A glutamate on a helix, flanked by hydrophobic side chains and other acidic residues, marks this site on a ubiquitin-like domain-containing protein from Paramecium sonneborni. The binder is an antibody Fv. All structures and binding outcomes here are computed, not measured.

Target sequence, possibly a single domain of the protein: MNQNITLLISCQEKGKIYNIEIDADSLVEELIAEFTELLNASNQSVSFLYHQRRLEPKQSFRSQGVVKGSQLELILKHHGGYIIFNQNE

Starting design: VH: QVQLVESGGGSVQPGRSLRLSCEASGFTINSGSAHWVRQPPGKGLEWVSSIYLTMNLAAYADSVKGRFTISRDNARNSLYLQMNSLRLEDTAFYYCAKTEPGLGDEPFYLEYWGQGTLVTVSS VL: QSVLTQPPSASGTPGQRVTISCSGSSSNIGSMDVYWYQQLPGTAPKLLIYRNNNRPSGVPDRFSGSRSGTSASLAISGLRSEDEADYYCAAQDKSDPPIGVFGTGTKVTVL

Computed backbone of the complex, before any changes:
């Protein structure tokens, strides 16, 4: 049975807190994709921390102990940010 | 089989309203982003509106802001575009499009497109 | 309201290489990835290139893309009659939340 949970997503880098609703059985990578699009983060990686542990993208929120009202921390990692050879030739 | 099907187009006079629908099958519109894109006959594509689904957060082109409202109904697996105060320049084919869920580093991969529904605004 | 500028047409004979330019600004192509769509007559657009230079499965390698500064380019090598279509570039424009912007479109004709 489908059961939506509400989550608070804290993003310190943007100074914002997002209130979102998603199916607890959804894979974490679905939320990663939506935030990547919203934050224009194609040259970065988006990940979520819950109780100081990184959530695995290919596992559900439920299977990783995330419940209604949980607060996640959104982390942006810079992995392709310097533009020496490919973008500014 | 994955499919998007638009409906609700038709002919109306300026100042009137229409509601477009886009029904998804073979996948659910629960997360990611969904979009309306229009194309006046014989002209180019114009991006109209988007919704970021988990946040229920909508964006609009300046030309339609205040007149058009994007929404969805998860129970019907459908996306809508409410078009109020229609103008001659709103005449176009209207497409719905959806990003592929679960592709975290591919945010504008508009994988799914409908075949369009025609809206004609004329006096 | 932003728009990406493309030449209205391009043409070539079978086997030739055709390029299509796409000119934007710092708020879109200058900071965002570029996507290309092919629209065959009477059909919905189809994704051709994503993230500047990547091809989805099923798109032949004679299609290639590039991005430099505030401009992008699509190249079609080994031009074939089935390539006769309209081509659109697209990119996100900086906003909160972001909005997409399409190019003006280029009709490719195979002579």
């Amino acid at each position: 049975m489908n059961q939506n949970i509400t989550l608070l997503i804290s993003c310190q880098e943007k100074g914002k807190i997002y209130n979102i609703e998603i199916d607890a059985d959804s894979l974490v990578e679905e939320l990663i994709a939506e935030f990547t699009e919203l934050l224009n983060a194609s040259n970065q990686s988006v990940s979520f921390l819950y109780h100081q542990r990184r959530l695995e993208p290919k596992q559900s929120f439920r299977s990783q102990g995330v419940v209604k009202g949980s607060q996640l921390e959104l982390i942006l990692k810079h992995h392709g940010g310097y533009i020496i050879f490919n973008q500014n030739e | 089989q994955v499919q998007l099907v638009e409906s609700g187009g038709g002919s109306v006079q300026p100042g009137r309203s229409l509601r477009l629908s886009c029904e998804a099958s073979g996948f659910t519109i629960n997360s990611g982003s969904a979009h309306w894109v229009r194309q006046p006959p014989g002209k180019g594509l114009e991006w109209v509106s988007s919704i970021y689904l988990t946040m229920n957060l909508a964006a609009y082109a300046d030309s339609v802001k205040g007149r058009f409202t994007i929404s969805r109904d998860n129970a019907r697996n459908s996306l809508y575009l409410q078009m109020n105060s229609l103008r001659l320049e709103d005449t176009a084919f209207y497409y719905c499009a959806k990003t592929e869920p679960g592709l975290g580093d591919e945010p504008f991969y508009l994988e799914y497109w409908g075949q369009g529904t025609l809206v004609t605004v004329s006096s | 309201q932003s728009v990406l500028t493309q030449p209205p047409s391009a043409s070539g004979t079978p086997g030739q290489r055709v390029t299509i330019s796409c000119s934007g600004s710092s708020s879109n192509i200058g900071s965002m990835d570029v996507y290309w769509y092919q629209q065959l007559p009477g059909t919905a657009p189809k994704l051709l290139i994503y993230r500047n230079n990547n091809r989805p499965s099923g798109v032949p390698d004679r299609f290639s893309g590039s991005r430099s500064g505030t401009s992008a380019s699509l190249a079609i090598s080994g031009l074939r009659s089935e390539d006769e279509a309209d081509y659109y570039c697209a990119a996100q424009d900086k906003s909160d939340p972001p909005i997409g912007v399409f190019g003006t479109g280029t009709k490719v004709t195979v002579l």

Binder residues carry HC (heavy chain) or LC (light chain), and residues without a prefix belong to the target. Numbering is sequential along each chain and follows no antibody scheme. Each trial builds on the reference, the best design so far, and is compared with it.

The glutamate is E34. At the start it hydrogen-bonds with the backbones of HC G32, HC L53 and HC T54, and with the HC T54 hydroxyl. HC Y52 and HC M55 rest against the same helix, and HC S33 hydrogen-bonds with E37. The light chain reaches K16, E37, L38, N40 and S42.

## Trial 1

LC M32->L + LC D96->E + LC P98->T: predicted to be a far worse binder. In the reference, LC M32 lies against N40, LC D96 forms a salt bridge with K16, and LC P98 rests on L38. The variant has no reliable pose, so the loss cannot be traced to any one contact. The starting design remains the reference.

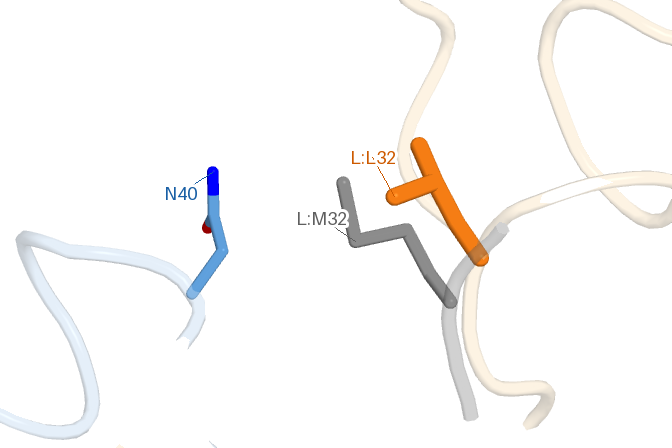
LC M32->L near target N40, laid onto the earlier pose, with the old side chain gray, the new one orange and target residues blue. Only one of the repeated predictions is pictured each time, with dashes for its possible hydrogen bonds; only those that persist from model to model count as bonds in the text.

## Trial 2

Where HC N30->S + HC G102->Y + HC Y109->W is made, the predicted affinity climbs. HC G102 only grazes E29 and E30, and none of the new residues holds a steady target contact. The pose shifts, HC P107 leaves T36 and E37, and LC Q92 loses its hydrogen bond to the E37 backbone. These contacts do not explain the gain. All three replacements carry forward.

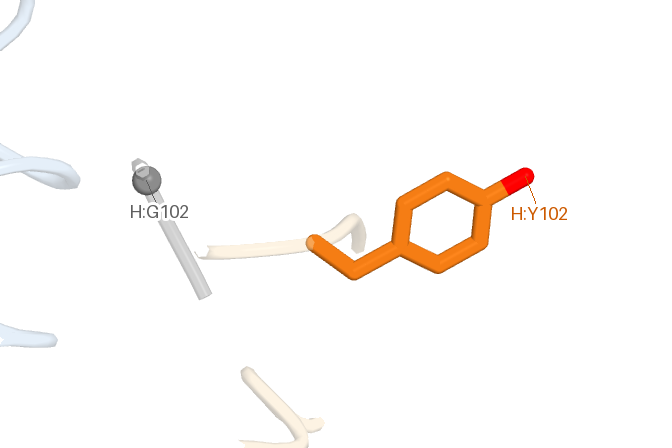
HC G102->Y, with the old binder laid onto the new pose and no target residue close enough to draw.

## Trial 3

For the HC L103->D + LC D33->Q variant, the modelled strength of binding shrinks sharply. Beforehand, HC L103 has no lasting target contact and LC D33 just brushes N40 and S42. Afterwards, the pose is uncertain. The acidic site may repel the new aspartate, or glutamine may fit poorly in CDR-L1. Neither replacement is kept.

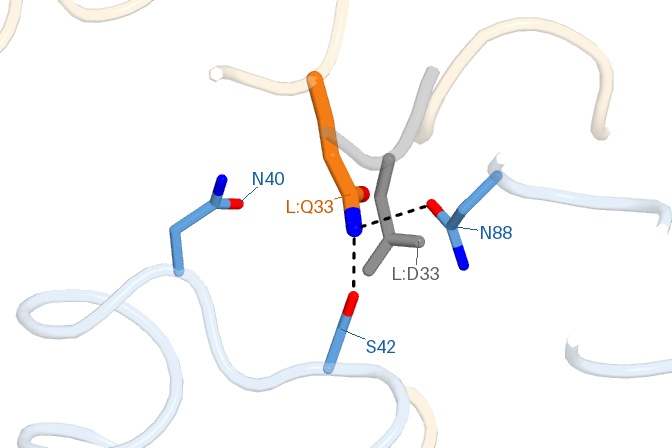
LC D33->Q with target N40, S42 and N88.

## Trial 4

HC L53->N + LC D33->N: expected to bind far more weakly. HC L53 bonds to E34 through its backbone, which asparagine could also do, and LC D33 touches the target only lightly. Yet the variant cannot be placed with confidence. The leucine may help shape CDR-H2, or the aspartate's charge may matter. The reference stands.

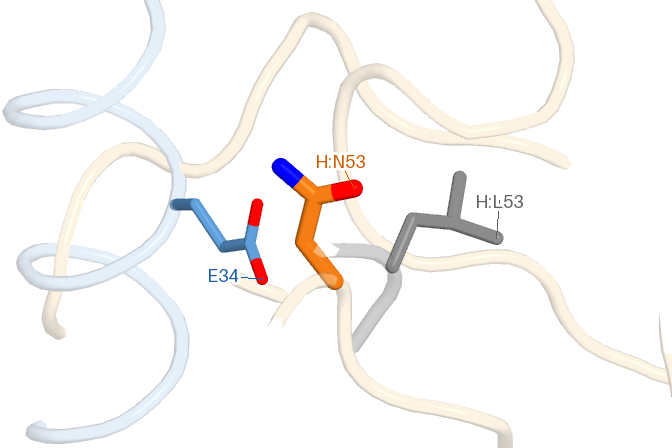
HC L53->N near target E34, laid onto the earlier pose.

## Trial 5

Where HC Y52->H + LC D33->I is made, the computed affinity falls steeply. HC Y52 spreads its ring over E34, E37 and L38, and the smaller, more polar histidine may cover them less well. Isoleucine also puts a hydrophobic group by the polar N40 and S42. No dependable pose emerges, and both replacements are dropped.

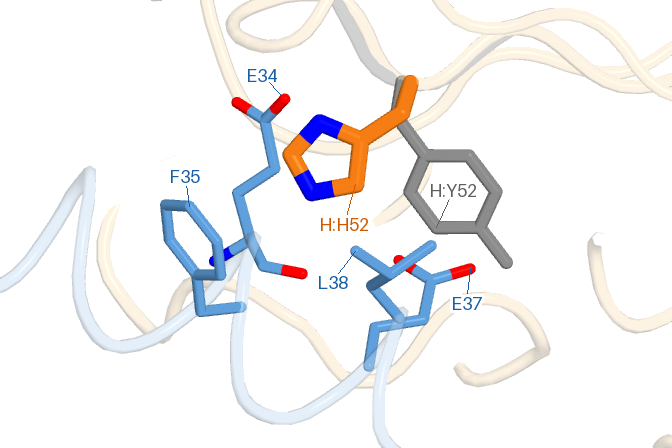
HC Y52->H with target E34, F35, E37 and L38, laid onto the earlier pose.

## Trial 6

For the HC T54->V + HC D105->G + LC P98->A variant, the predicted strength of binding grows. Valine resembles threonine in shape but has no hydroxyl, so HC V54 hydrogen-bonds to E34 only through its backbone. It stays against I22 and E34, adds E30, and gives up I20, L31 and the backbone pairing with E21. As the pose shifts, HC M55 takes over that pairing and the L31 contact, and its backbone also bonds to E34.

LC A98 only skims L38, where proline rested, and HC position 105 still has no steady contact. The HC S31 hydrogen bond to E30 and the LC D96 salt bridge to K16 disappear. Better seating of HC M55 may outweigh these losses, though no single replacement can be credited. All three enter the reference.

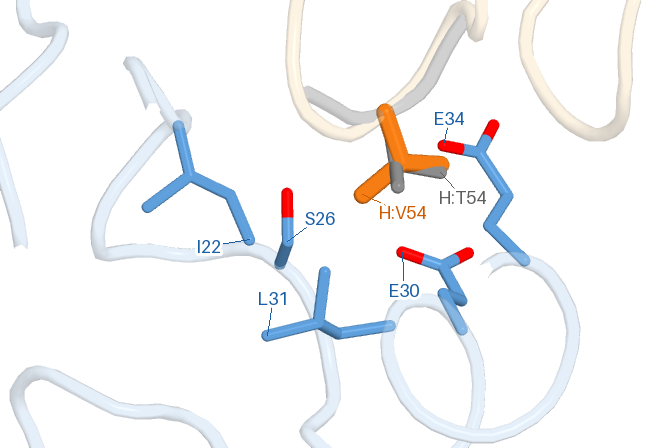
HC T54->V with target I22, S26, E30, L31 and E34, the old binder laid onto the new pose.

## Trial 7

HC L57->Y + LC R51->L + LC A98->V: modelled as a worse binder. HC Y57 lacks leucine's light touch on L38, LC L51 hardly reaches S42 where arginine lay against it, and LC V98 still only skims L38. HC V54 trades E30 for L31, HC N56 stops packing against E21, and LC Q92 loses its bond to the L38 backbone. A looser rim may explain the decline. The reference is unchanged.

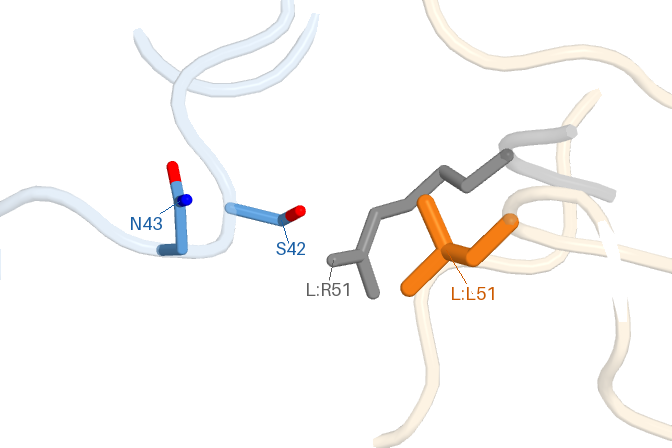
LC R51->L with target S42 and N43.

## Trial 8

Where HC S31->Y + LC R51->N is made, the predicted affinity is roughly preserved. HC S31 merely grazes E34, whereas tyrosine leans on E30. The shorter LC N51 loses most of the S42 contact. Elsewhere, contacts form with L31, E37 and L38 while others lapse at E21 and K16. Gains and losses seem to cancel, and the variant is not adopted.

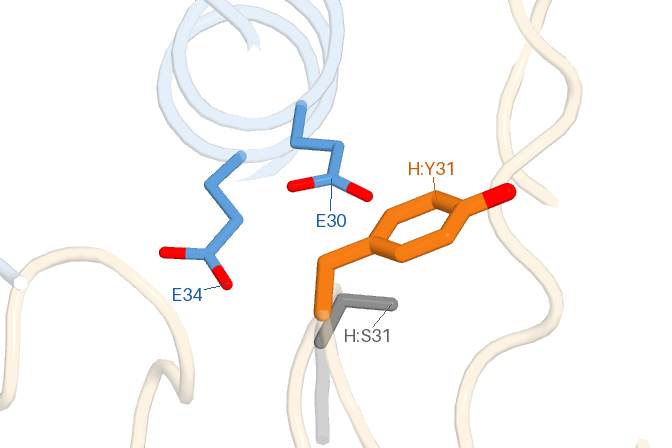
HC S31->Y with target E30 and E34.

## Trial 9

For the HC M55->V + HC L57->Y + LC Y35->K variant, the computed strength of binding shrinks greatly. HC M55 nestles among I20, L31, E34, F35 and L38. Valine keeps I20, F35 and the backbone bond to E34, but appears too short to fill this patch. The pose shifts, and both HC V55 and HC N56 lack the earlier bonds to E21. The other two replacements lose faint contacts with L38 and N40. None carries forward.

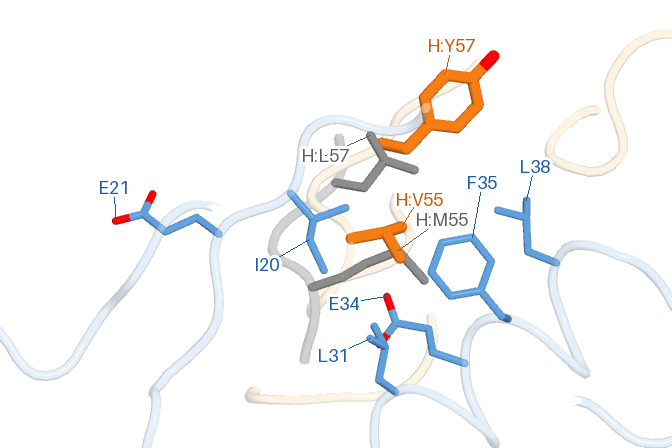
HC M55->V + HC L57->Y with target I20, E21, L31, E34, F35 and L38.

## Trial 10

HC S33->H + HC V54->G: predicted to be a much weaker binder, with no trustworthy pose. Histidine may be too bulky where serine bonds to E37. Glycine removes the side chain that meets I22, E30 and E34, and may make CDR-H2 too flexible. The reference stays.

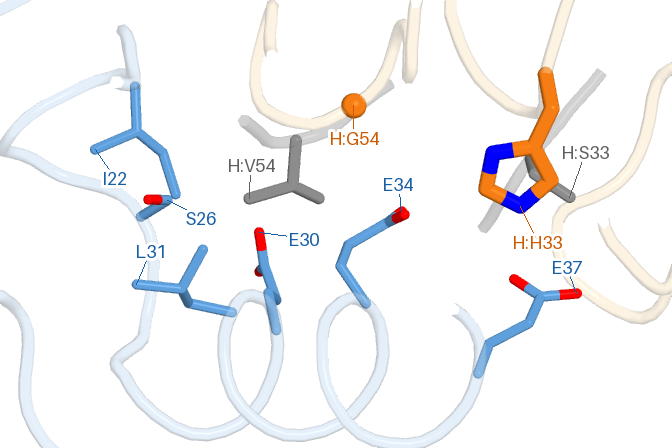
HC S33->H + HC V54->G with target I22, S26, E30, L31, E34 and E37.

## Trial 11

Where HC A58->I + HC T99->S is made, the modelled affinity climbs. HC S99 keeps threonine's hydrogen bond to E37 but no longer presses against it. HC position 58 has no steady target contact before or after, although neighbouring HC L57 now settles onto L38. The benefit may be indirect, through loop shape or more room around E37. Both replacements join the reference.

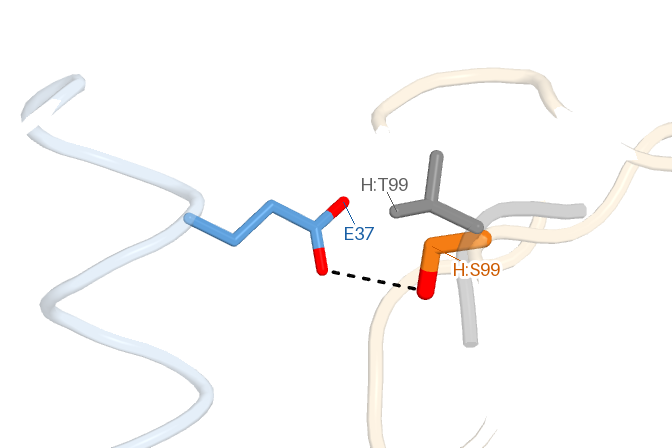
HC T99->S with target E37.

## Trial 12

For the LC K94->S + LC I99->V variant, the expected strength of binding grows. Neither old residue contacts the target steadily, and of the new ones only LC S94 brushes K16. Removing a positive charge near that lysine may ease repulsion, but the contacts explain little. This variant becomes the reference.

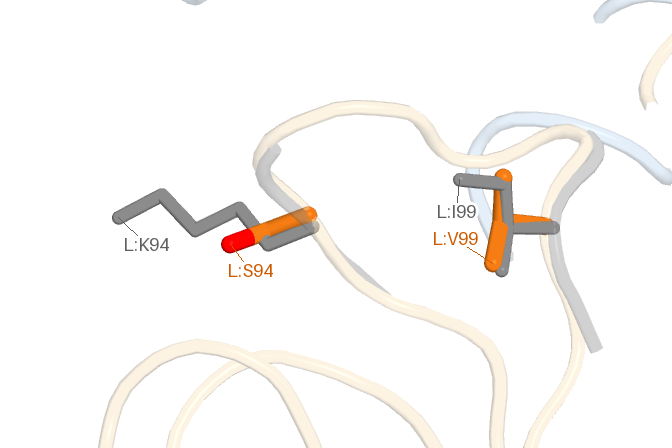
LC K94->S + LC I99->V, with no target residue close enough to draw.

## Trial 13

HC L57->N + HC Y102->F + HC P107->E: computed to be a far worse binder. The old residues rest on L38, A33 and E37 respectively, and the new pose is unresolved. Glutamate beside E37 plausibly brings repulsion, while asparagine offers L38 less hydrophobic surface. All three replacements are discarded.

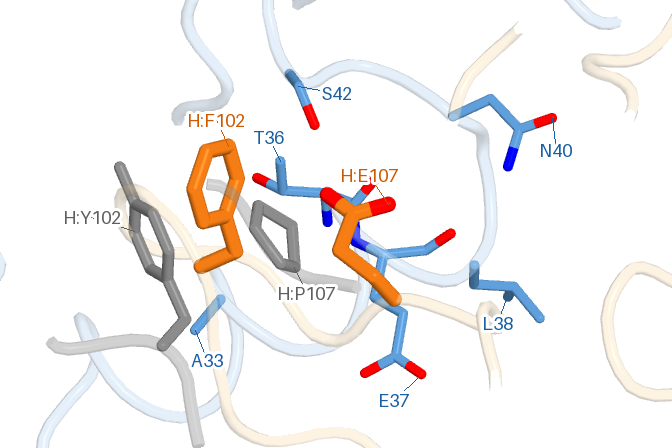
HC Y102->F + HC P107->E with target A33, T36, E37, L38, N40 and S42, laid onto the earlier pose.

## Trial 14

Where HC S99->D + HC Y102->Q + LC S94->G is made, the predicted affinity drops. HC D99 puts a negative charge next to E37 in place of a hydrogen bond, a likely penalty. The pose also shifts, HC Q102 lacks the ring's contact with A33, and LC G94 no longer brushes K16, so the cause may be shared. The reference holds.

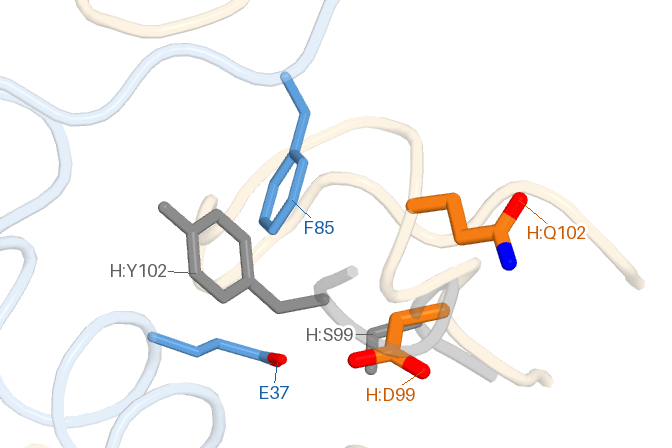
HC S99->D + HC Y102->Q with target E37 and F85, the old binder laid onto the new pose.

## Trial 15

For the HC M55->K + HC N56->T variant, the modelled strength of binding shrinks severely, and no reliable pose is found. Lysine has methionine's reach but would bring a charge among I20, L31, F35 and L38, which is probably costly. Threonine may also fail to reproduce the way HC N56 lies against E21 and bonds to its backbone. Neither is retained.

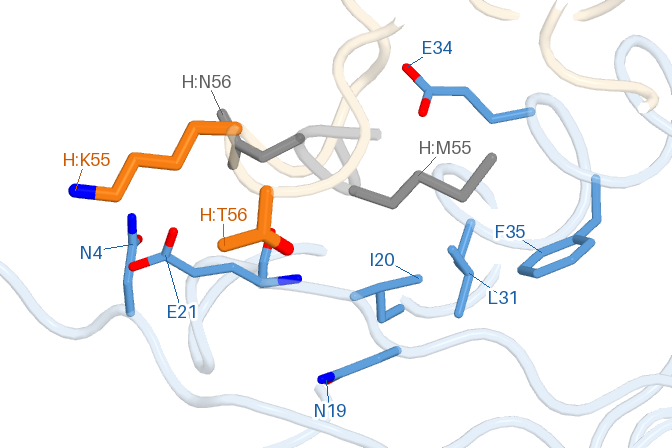
HC M55->K + HC N56->T with target residues including I20, E21, L31, E34 and F35, laid onto the earlier pose.

## Trial 16

HC S33->T + HC M55->R + LC P97->R: expected to be a far poorer binder, with an uncertain pose. Charged arginines replace both the methionine in the hydrophobic patch and the proline on L38, and likely suit neither place. Threonine keeps the hydroxyl that HC S33 offers E37, but its methyl group may crowd it. The reference is kept.

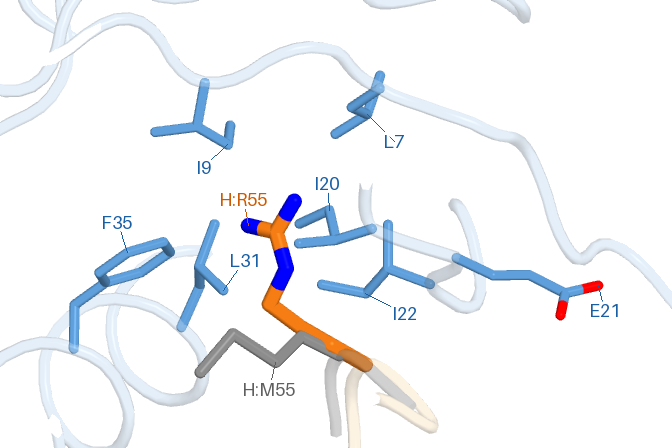
HC M55->R with target L7, I9, I20, E21, I22, L31 and F35, laid onto the earlier pose.

## Trial 17

Where HC S33->R + HC V54->Y + LC M32->Y is made, the predicted affinity plunges. Larger side chains replace serine at E37, valine at I22, E30 and E34, and methionine at N40. Arginine could in principle pair with E37, but crowding may dominate, and there is no dependable pose to check this against. The variant is set aside.

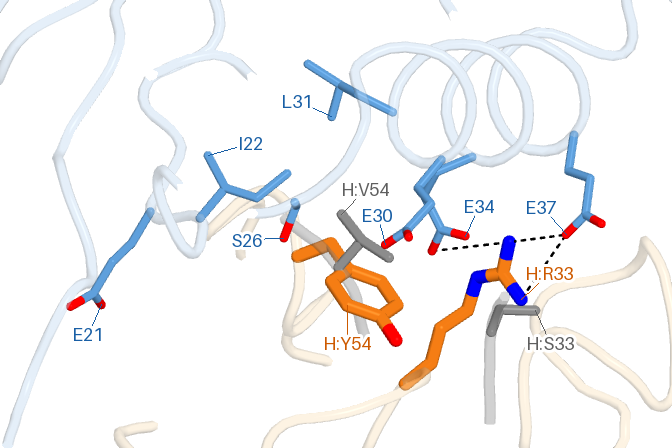
HC S33->R + HC V54->Y with target residues including I22, E30, E34 and E37.

## Final design

The best design comes from trial 12 and is predicted to bind far better than the start, with a confidently modelled interface. It carries HC N30->S + HC T54->V + HC A58->I + HC T99->S + HC G102->Y + HC D105->G + HC Y109->W + LC K94->S + LC P98->A + LC I99->V.

Final sequence: VH: QVQLVESGGGSVQPGRSLRLSCEASGFTISSGSAHWVRQPPGKGLEWVSSIYLVMNLIAYADSVKGRFTISRDNARNSLYLQMNSLRLEDTAFYYCAKSEPYLGGEPFWLEYWGQGTLVTVSS VL: QSVLTQPPSASGTPGQRVTISCSGSSSNIGSMDVYWYQQLPGTAPKLLIYRNNNRPSGVPDRFSGSRSGTSASLAISGLRSEDEADYYCAAQDSSDPAVGVFGTGTKVTVL

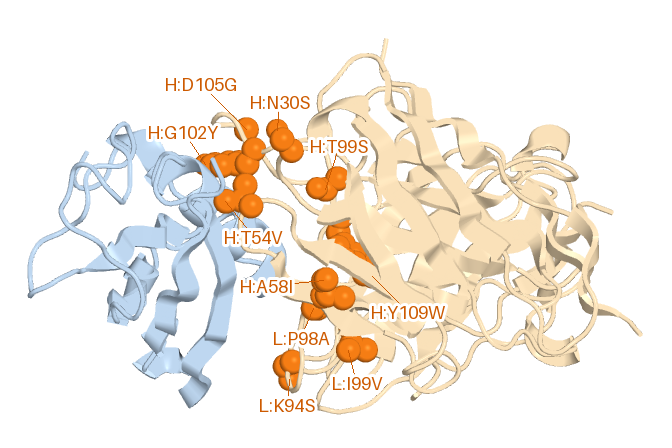
The final complex, with the target pale blue, the binder pale orange and side chains that differ from the start as orange spheres.

## What the target wants

Every trial combines replacements, so preferences at single positions are inferences. The predictions favor an interface built on CDR-H2, whose backbone joins HC G32 in holding E34 and also pairs with E21. Around these bonds they favor tyrosine at HC 52, a compact valine at HC 54, a long, uncharged methionine at HC 55 for the hydrophobic patch, asparagine at HC 56 for E21, and leucine at HC 57 for L38.

E37 appears best served by small hydroxyl side chains at HC 33 and HC 99, with HC P107 against it and HC Y102 on nearby A33. At the rim, LC M32, LC D33 and LC Q92 meet N40, LC R51 meets S42, LC P97 covers L38, and the LC S95 backbone bonds to K16.

The predictions disfavor short or charged residues at HC 55, added bulk at HC 33, glycine or a large ring at HC 54, and acidic residues facing E37. They also favor leaving LC D33 in place, since every variant that replaces it is modelled to bind far worse.